# Nanobody substitutions at the surface of an NTF2 family protein

The starting design was a 124-residue nanobody (VHH) modelled against a nuclear transport factor 2 (NTF2) family protein from Sphingomonadaceae.

Target sequence: MTDEQQISRLRDLYAETFDSRDSAAFAQLFADNGELVVPGGKAFAGHEKLARLVASMPENGSRHIPIDVEVVVEGTAARCRGPYRMEIGETVQTGIYDDTFVRTADGWRIARREIIPEG

Starting nanobody: QVQLVESGGGSVQAGGSLRLSCAASGSTISENVMAWFRQAPGKGREGVAVIFAGLMGYDAVKGRFTISQDNAKNTLYLQMNSLKPEDTAMYYCAARASDDDFVMSLKEEDYAYWGQGTQVTVSS

This is the structural model for those sequences.
Amino acid sequence: MTDEQQISRLRDLYAETFDSRDSAAFAQLFADNGELVVPGGKAFAGHEKLARLVASMPENGSRHIPIDVEVVVEGTAARCRGPYRMEIGETVQTGIYDDTFVRTADGWRIARREIIPEG
Amino acid sequence: QVQLVESGGGSVQAGGSLRLSCAASGSTISENVMAWFRQAPGKGREGVAVIFAGLMGYDAVKGRFTISQDNAKNTLYLQMNSLKPEDTAMYYCAARASDDDFVMSLKEEDYAYWGQGTQVTVSS
């Protein structure tokens, strides 16, 4: 798989593991010091906090809708900025994921995802 | 002092919709974990939905109820669709401050601030 294909797979697995509440698998998509930044600027950094975040959420039937985005790879770093769409019941949430990635010995990992809500 | 005031309750026929509102003062809702709870007569208070910064959680009524917030108005909402008689209850807005050990919760004991409640009655 190319670097771009591996990164696209990370984005898909983020959606799948979040939606299924697979907290351990979700956390492993991130680098050891990787972080998820939610609207308002709070960061969940590191595997323990990332897994706890997902494990704490009740099942809600959320479904991330796939959206193709352009990935820019520069050596062992990569970035991607593009829209997201998530459906929860009758609610649709949209905004921008502003992502960075790092290549580790075990493959590509999410270094940082910032969620920027539409508004 | 944080104050929460619910509104939008009332009577509706089964299958109908209502939108509950919770106006907050004394704190910004975006800095809090916000939730809706409900209590039917003779029952304990149960969690309905929780939100923090666009991260949502639901209970067994998911698919019909949607929590949301309007930070500019400092107001929390619960959109209730496809209402059933068993949804009849007093509905409460609740809040707790976020912290470093943040965990979304539908457990009543995890919330520090409560509104007075608004009654929802669903008739057949």
């Amino acid at each position: 798989m190319t670097d771009e294909q591996q990164i696209s797979r990370l984005r898909d697995l983020y959606a799948e593991t979040f939606d299924s509440r697979d907290s351990a698998a979700f956390a492993q998509l991130f680098a050891d010091n990787g972080e998820l930044v939610v609207p308002g600027g709070k960061a969940f950094a590191g595997h323990e906090k990332l897994a706890r975040l997902v494990a704490s959420m009740p099942e809600n039937g959320s479904r991330h809708i796939p959206i193709d985005v352009e990935v820019v790879v520069e050596g062992t770093a990569a970035r991607c900025r593009g829209p997201y769409r998530m459906e929860i019941g009758e609610t649709v949430q949209t905004g921008i994921y502003d992502d960075t990635f790092v290549r580790t010995a075990d493959g590509w990992r999410i270094a940082r995802r910032e969620i920027i809500p539409e508004g | 002092q944080v104050q929460l005031v619910e509104s939008g309750g009332g009577s509706v026929q089964a299958g109908g919709s209502l939108r509950l509102s919770c106006a907050a003062s004394g704190s910004t809702i975006s800095e809090n974990v916000m939730a809706w709870f409900r209590q039917a007569p003779g029952k304990g208070r149960e969690g309905v939905a929780v939100i923090f910064a666009g991260l949502m959680g639901y209970d067994a009524v998911k698919g019909r109820f949607t929590i949301s917030q309007d930070n500019a108005k400092n107001t929390l909402y619960l959109q209730m669709n496809s209402l059933k008689p068993e949804d009849t209850a007093m509905y409460y807005c609740a809040a707790r401050a976020s912290d470093d050990d943040f965990v979304m919760s539908l457990k009543e004991e995890d919330y520090a601030y409560w509104g007075q409640g608004t009654q929802v009655t669903v008739s057949s």

Residues are numbered sequentially along each chain, not by an antibody scheme. All structures were computed, and every statement about binding rests on a prediction rather than a measurement.

The nanobody's CDR2 lay across the target's strands and loops, from Val38 and Pro39 to Asn60, Ile88 and Gln93. CDR3 reached target Lys42 and Phe44 and followed the helix bearing Arg52, Leu53 and Ser56 into the loop at Met57 and Pro58. Framework Thr66 hydrogen-bonded to target Thr91. All substitutions below are in the nanobody, and each variant was made from, and compared with, the best design so far.

## The target helix and neighboring strands

In Asp101→Gly + Met104→Thr, the CDR3 aspartate had formed a salt bridge with target Arg52, while the methionine had rested on target Met57 and made a backbone hydrogen bond to Ser56. The pair was predicted to be deleterious, and the model could not place it reliably. Loss of the charge pair, of nonpolar surface, or of both may have been responsible.

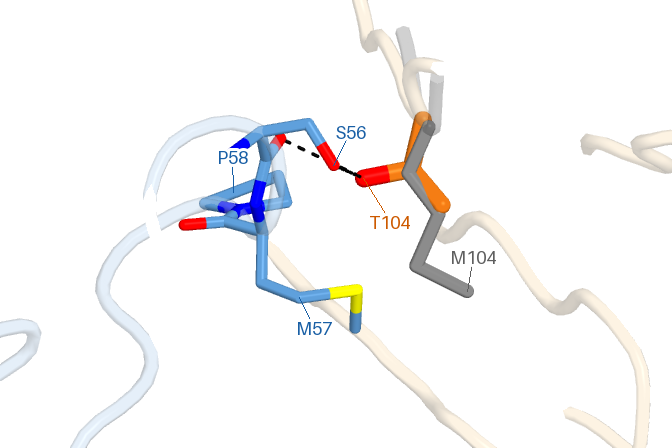
Met104→Thr beside target Ser56, Met57 and Pro58, with the old side chain gray, the new one orange and target residues blue. These views use one predicted model apiece and draw its polar contacts as dashes; some don't hold up in repeat predictions, and the text doesn't count them.

Met56→Pro + Phe102→Tyr altered both loops. Met56 had touched target Gln93 and made a backbone hydrogen bond to Asn60; Phe102 had lain against target Lys42, Phe44 and Leu53. This variant was predicted to bind worse, and its position was uncertain. Proline may have distorted CDR2, or the added hydroxyl may have suited a largely nonpolar patch poorly.

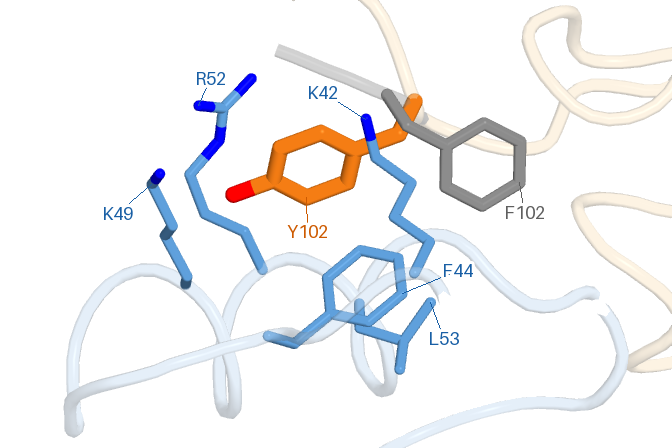
Phe102→Tyr among target Lys42, Phe44, Arg52 and Leu53.

## CDR2 between the target's strands and loops

Gly54→Lys + Leu55→Asn replaced a glycine that grazed target Gln93 and a leucine seated on target Val38 and Leu53. By the model, the variant was less likely to bind. No dependable arrangement emerged, but a polar amide is plausibly a poor partner for those aliphatic side chains.

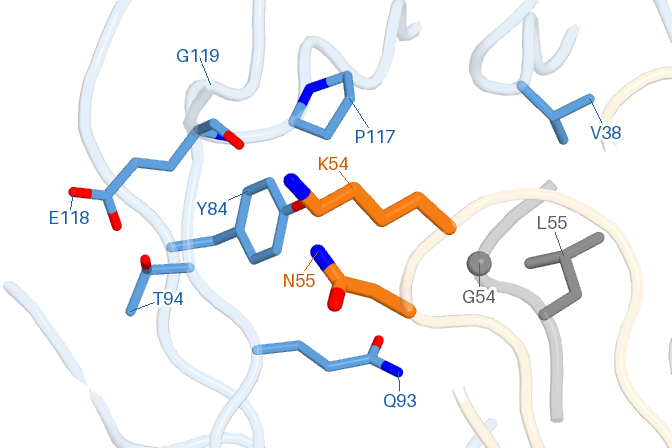
Leu55→Asn + Gly54→Lys laid onto the earlier design's pose, near target Val38, Tyr84 and Gln93.

Tyr58→Pro + Asp100→Gly + Asp101→Lys removed a ring resting on target Ile88, an aspartate skimming target Lys42 and Lys49, and the partner of target Arg52. The combination was predicted to be deleterious and had no well-defined pose. Making CDR3 more positive beside these basic residues could have caused repulsion, although the proline may also have contributed.

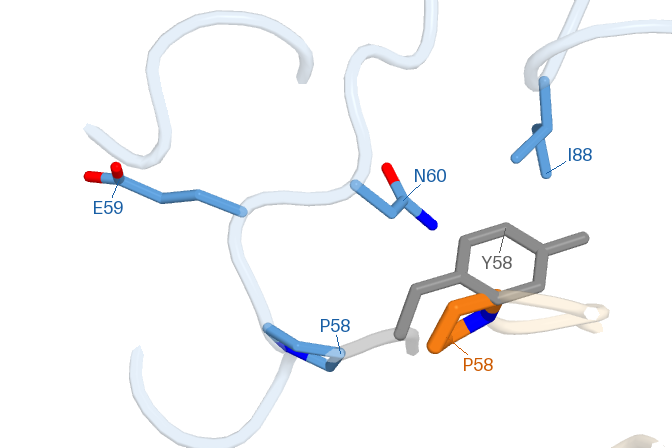
Tyr58→Pro near target Pro58, Asn60 and Ile88.

In Gly54→Asn + Met56→Ile, both original residues had touched target Gln93, the glycine only faintly, and Met56 had a backbone hydrogen bond to target Asn60. The variant was predicted to bind far better and became the best design so far. Asn54 lay against target Pro39 and made a backbone hydrogen bond to Gln93, while Ile56 kept the bond to Asn60. Asparagine may have filled space that glycine left empty, and branched isoleucine may have steadied the loop; their effects were not separated.

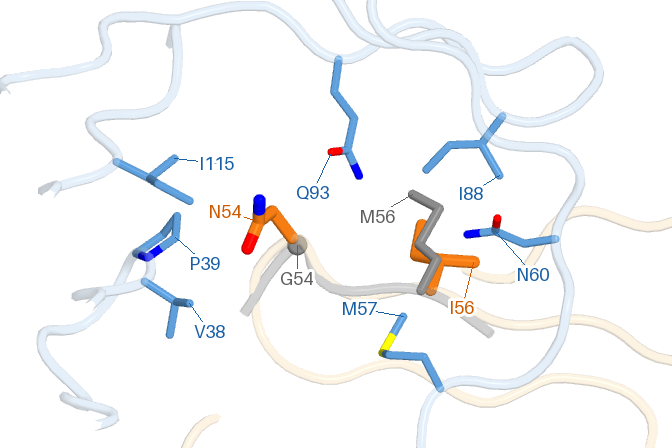
Met56→Ile + Gly54→Asn with target Pro39, Asn60, Ile88 and Gln93.

Gly57→Val + Tyr58→Arg + Phe102→Trp came next. Gly57 and Tyr58 had lightly brushed the target loop around Pro58 and Asn60, and Phe102 had contacted target Phe44 and Leu53. The set was predicted to be strongly deleterious, with no reliable placement. Added bulk in either nanobody loop could have prevented a close fit.

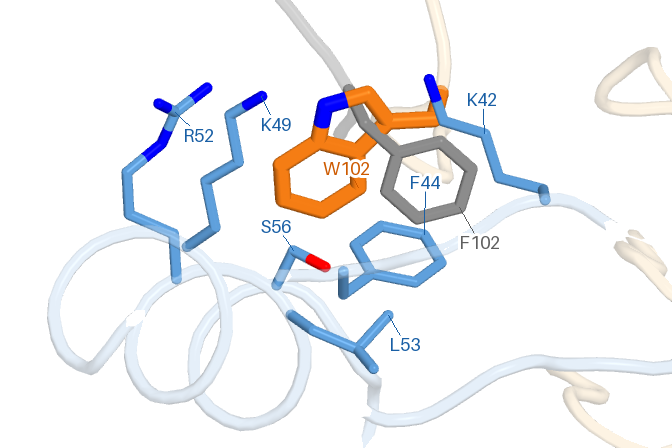
Phe102→Trp among target Lys42, Phe44 and Leu53.

Gly57→Ile + Tyr58→Arg + Ser98→Gly changed the same lightly engaged CDR2 pair, along with a CDR3 serine that had a backbone hydrogen bond to target Lys42. Predicted binding was much worse, and the complex was again ill-defined. This variant and the last shared Arg58 and a branched residue at 57, suggesting that the segment needs glycine's flexibility, tyrosine's ring, or both.

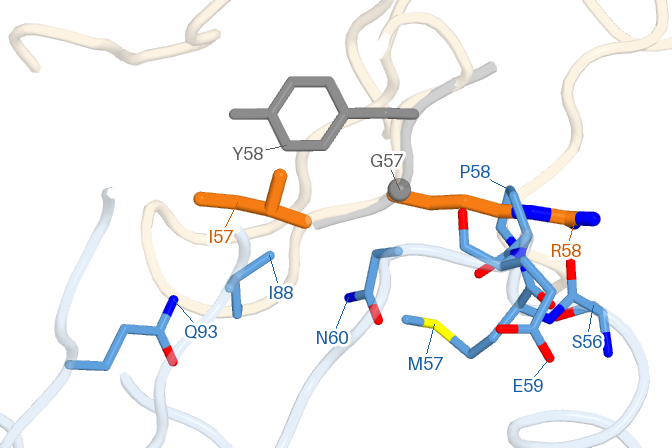
Tyr58→Arg + Gly57→Ile laid onto the earlier design's pose, beside target Pro58, Asn60 and Ile88.

## Around target Val38, Lys42 and Ser56

Before Phe52→Tyr + Ala53→Pro + Ser105→Tyr, the phenylalanine had leaned on target Lys42, the alanine had met target Val38 and Pro39, and the serine had just reached target Ser56. The model rated this variant far less likely to bind and found no convincing pose. Proline might have bent CDR2 unfavorably, or a ring at 105 might have crowded the helix.

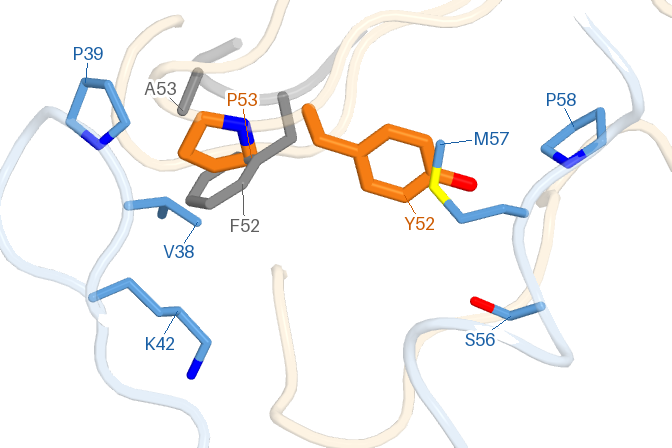
Ala53→Pro + Phe52→Tyr laid onto the earlier design's pose, near target Val38, Pro39 and Lys42.

Ala53→Leu + Ser105→Thr put branched side chains in place of the alanine on target Val38 and Pro39 and the serine near target Ser56. These substitutions were predicted to be highly deleterious. The model did not settle on an interface, so the cause remained unclear, though branching may fit poorly at either site.

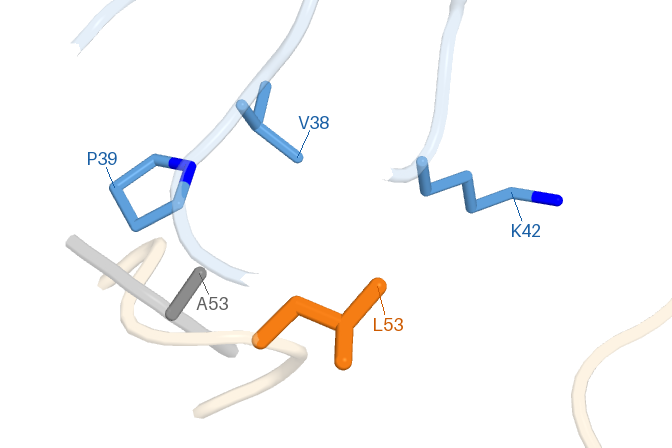
Ala53→Leu beside target Val38, Pro39 and Lys42.

Phe52→Tyr + Met104→Val changed the ring on target Lys42 and the methionine that touched target Met57 and hydrogen-bonded to Ser56. The variant was predicted to bind better, and both substitutions were carried forward. Tyr52 contacted target Val38 as well as Lys42. Val104 retained methionine's contacts, reached target Leu53 and added a backbone-to-backbone hydrogen bond with target Met57. Elsewhere, Asn54 gained target Ile115 and Leu55 gained target Phe18 and Val38, while Phe102 lost target Leu53. A compact valine may have let the loops settle closer, but it was not tested alone.

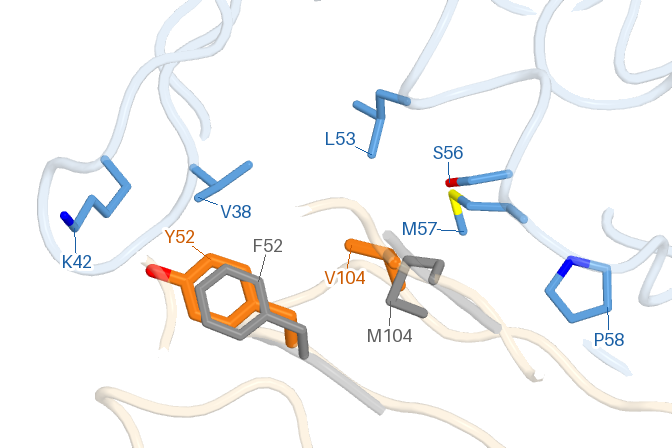
Met104→Val + Phe52→Tyr with target Val38, Lys42, Leu53, Ser56 and Met57.

In Ser98→Asp + Val103→Leu, the serine had made a backbone hydrogen bond to target Lys42, and the valine had sat against target Arg52 and Ser56. The pair was predicted to be strongly deleterious, even though Asp98 formed a salt bridge with Lys42. Leu103 kept only the Ser56 contact, Val104 lost target Leu53 and its backbone bond with Met57, and Ser105 lost target Ser56. CDR3 appeared to have shifted on the helix, at a cost the new charge pair did not repay.

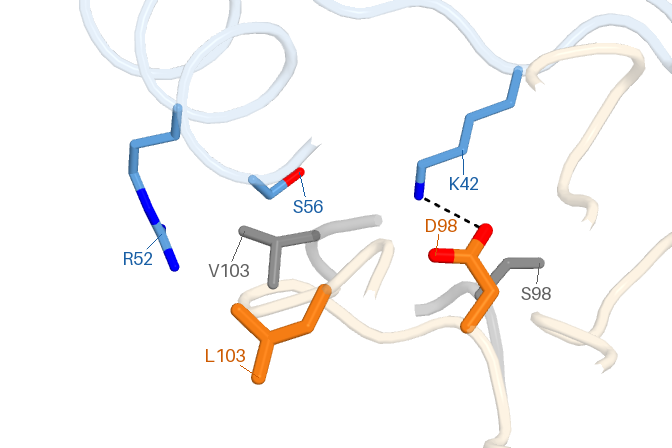
Val103→Leu + Ser98→Asp with target Lys42, Arg52 and Ser56.

Ala53→Lys + Val103→Leu lengthened the side chain on target Val38 and Pro39 and the one on target Arg52 and Ser56. By the model, this variant was much less likely to bind, and its placement was unreliable. Leu103 was common to this variant and the previous one, which made it a suspect.

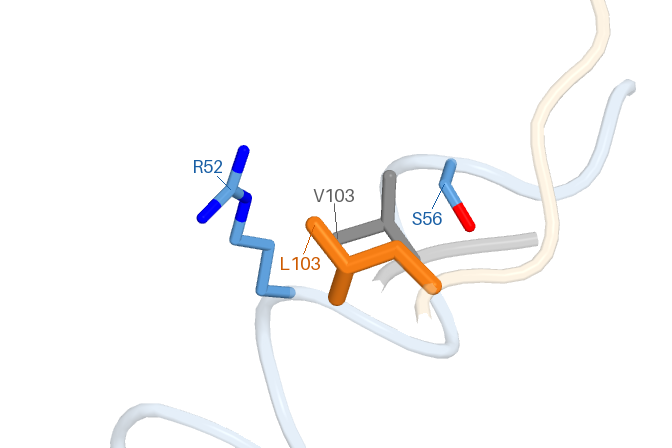
Val103→Leu beside target Arg52 and Ser56.

Ala53→Lys + Arg96→Tyr + Phe102→Ile involved the alanine on target Val38 and Pro39, an arginine without steady target contact, and the ring on target Phe44. The combination was predicted to be beneficial and became the best design so far. Lys53 and Ile102 kept their predecessors' partners, and Tyr96 made no lasting contact. Tyr52 gained target Phe44 as Leu55 lost it. These small changes did not explain the improvement, but lysine's acceptance here pointed further to Leu103 as the previous variant's problem.

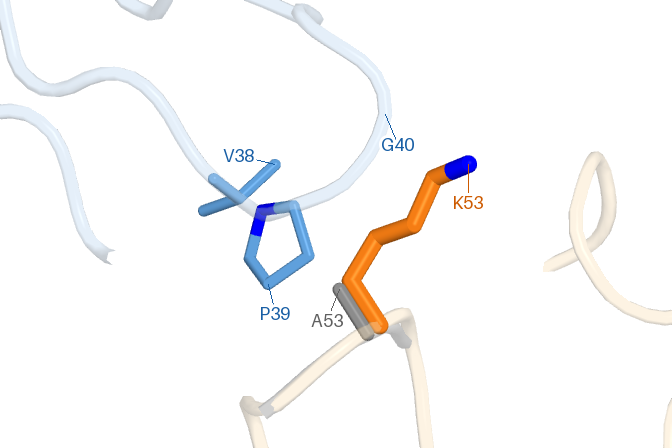
Ala53→Lys beside target Val38, Pro39 and Gly40.

## The basic patch and the CDR2 contacts

Asp99→Leu + Asp100→Glu + Val103→Leu replaced aspartates with backbone hydrogen bonds to target Lys42 and Lys49, respectively, and the valine on target Arg52 and Ser56. The variant was predicted to bind far worse. Leu99 only grazed Lys42, Glu100 had no steady partner, and Tyr52 also lost Lys42. Leu103 kept valine's contacts this time, so weakened engagement of the target lysines may have contributed.

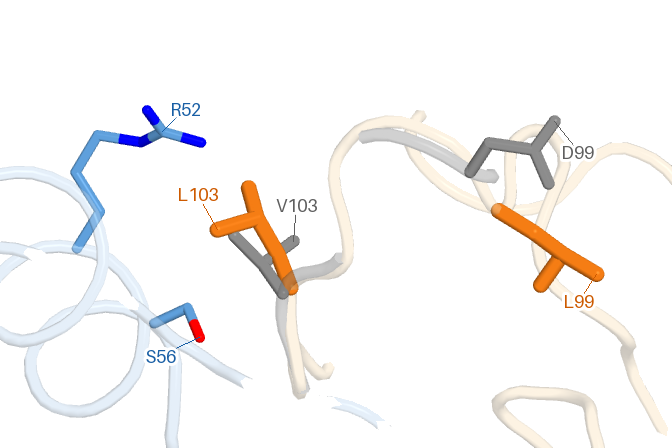
Val103→Leu + Asp99→Leu, with target Arg52 and Ser56 drawn.

Tyr58→Trp + Asp101→Arg enlarged the ring on target Asn60 and Ile88 and reversed the charge facing target Arg52. A strongly deleterious effect was predicted, and no trustworthy pose was obtained. Repulsion between arginines was a plausible cause, though tryptophan might also have been too large.

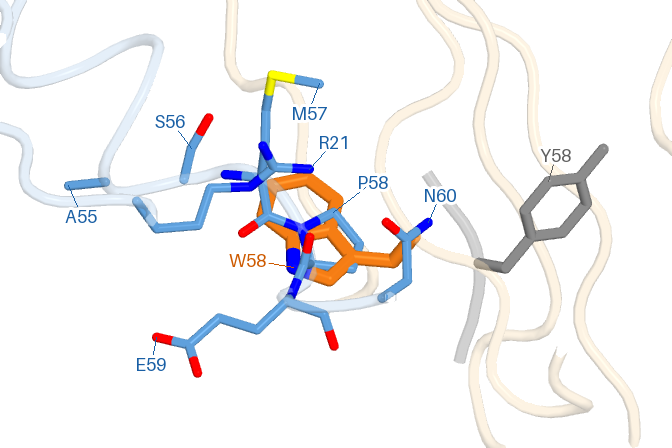
Tyr58→Trp laid onto the earlier design's pose, near target Met57, Pro58 and Asn60.

Tyr52→Phe + Lys53→Ala + Asn54→Gly restored the starting residues at these positions. Tyr52 had contacted target Lys42 and Phe44, Lys53 target Val38 and Pro39, and Asn54 target Pro39, Ile115 and Gln93. The reversion was predicted to bind worse. Phe52 and Ala53 kept the same partners, and Gly54 retained the backbone hydrogen bond to Gln93 but lost Pro39 and Ile115. This suggested, without isolating it, that the asparagine side chain supplied useful packing.

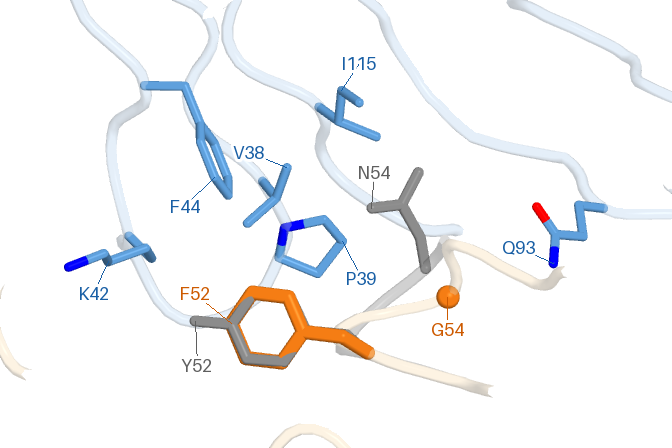
Tyr52→Phe + Asn54→Gly with target Pro39, Lys42, Phe44, Gln93 and Ile115.

Ile56→Pro + Asp100→Phe exchanged the isoleucine lying on target Ile88 and the aspartate with a backbone hydrogen bond to target Lys49. The model judged the variant far less likely to bind and could not position it with confidence. Proline may have strained CDR2, as suspected earlier, while phenylalanine removed a negative charge near the lysine.

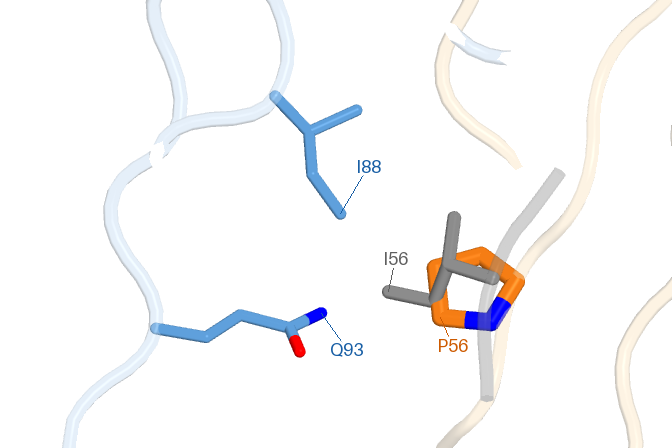
Ile56→Pro near target Ile88 and Gln93.

## The final interface

The best design overall carried Phe52→Tyr + Ala53→Lys + Gly54→Asn + Met56→Ile + Arg96→Tyr + Phe102→Ile + Met104→Val. It was predicted to bind far better than the start, with a confidently modelled interface.

Final nanobody: QVQLVESGGGSVQAGGSLRLSCAASGSTISENVMAWFRQAPGKGREGVAVIYKNLIGYDAVKGRFTISQDNAKNTLYLQMNSLKPEDTAMYYCAAYASDDDIVVSLKEEDYAYWGQGTQVTVSS

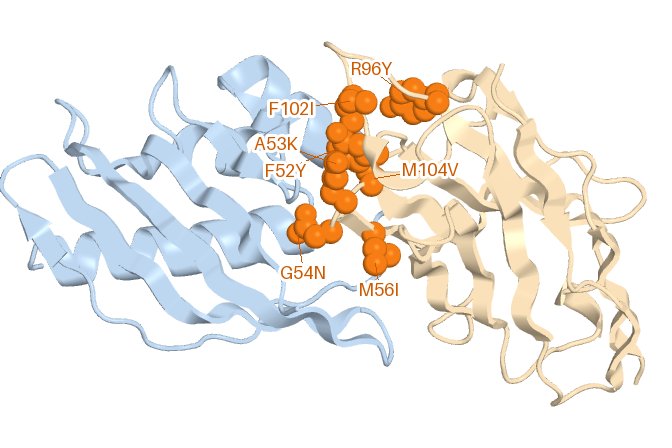
The final complex, with the target pale blue, the nanobody pale orange and side chains that differ from the start as orange spheres.

The predictions favored a CDR2 with an aromatic residue at 52 against target Lys42 and Phe44, alanine or lysine at 53 over target Val38 and Pro39, and asparagine at 54 reaching target Pro39 and Ile115. They also favored leucine at 55 on target Phe18 and Leu53, and Ile56 and Tyr58 on target Ile88, with glycine between them.

In CDR3, they favored Asp99, Asp100 and Asp101 facing target Lys42, Lys49 and Arg52, followed by compact nonpolar side chains: Ile102 on target Phe44, and Val103 and Val104 along the helix and Met57. A small Ser105 on target Ser56 and Leu106 on target Pro58 completed the contact.

Prolines in CDR2, branched residues at 57, positive charge at 101, leucine at 103 and larger residues at 105 appeared only in variants predicted to bind worse. Each was tested alongside other substitutions, so the predictions favor avoiding them without establishing their individual costs.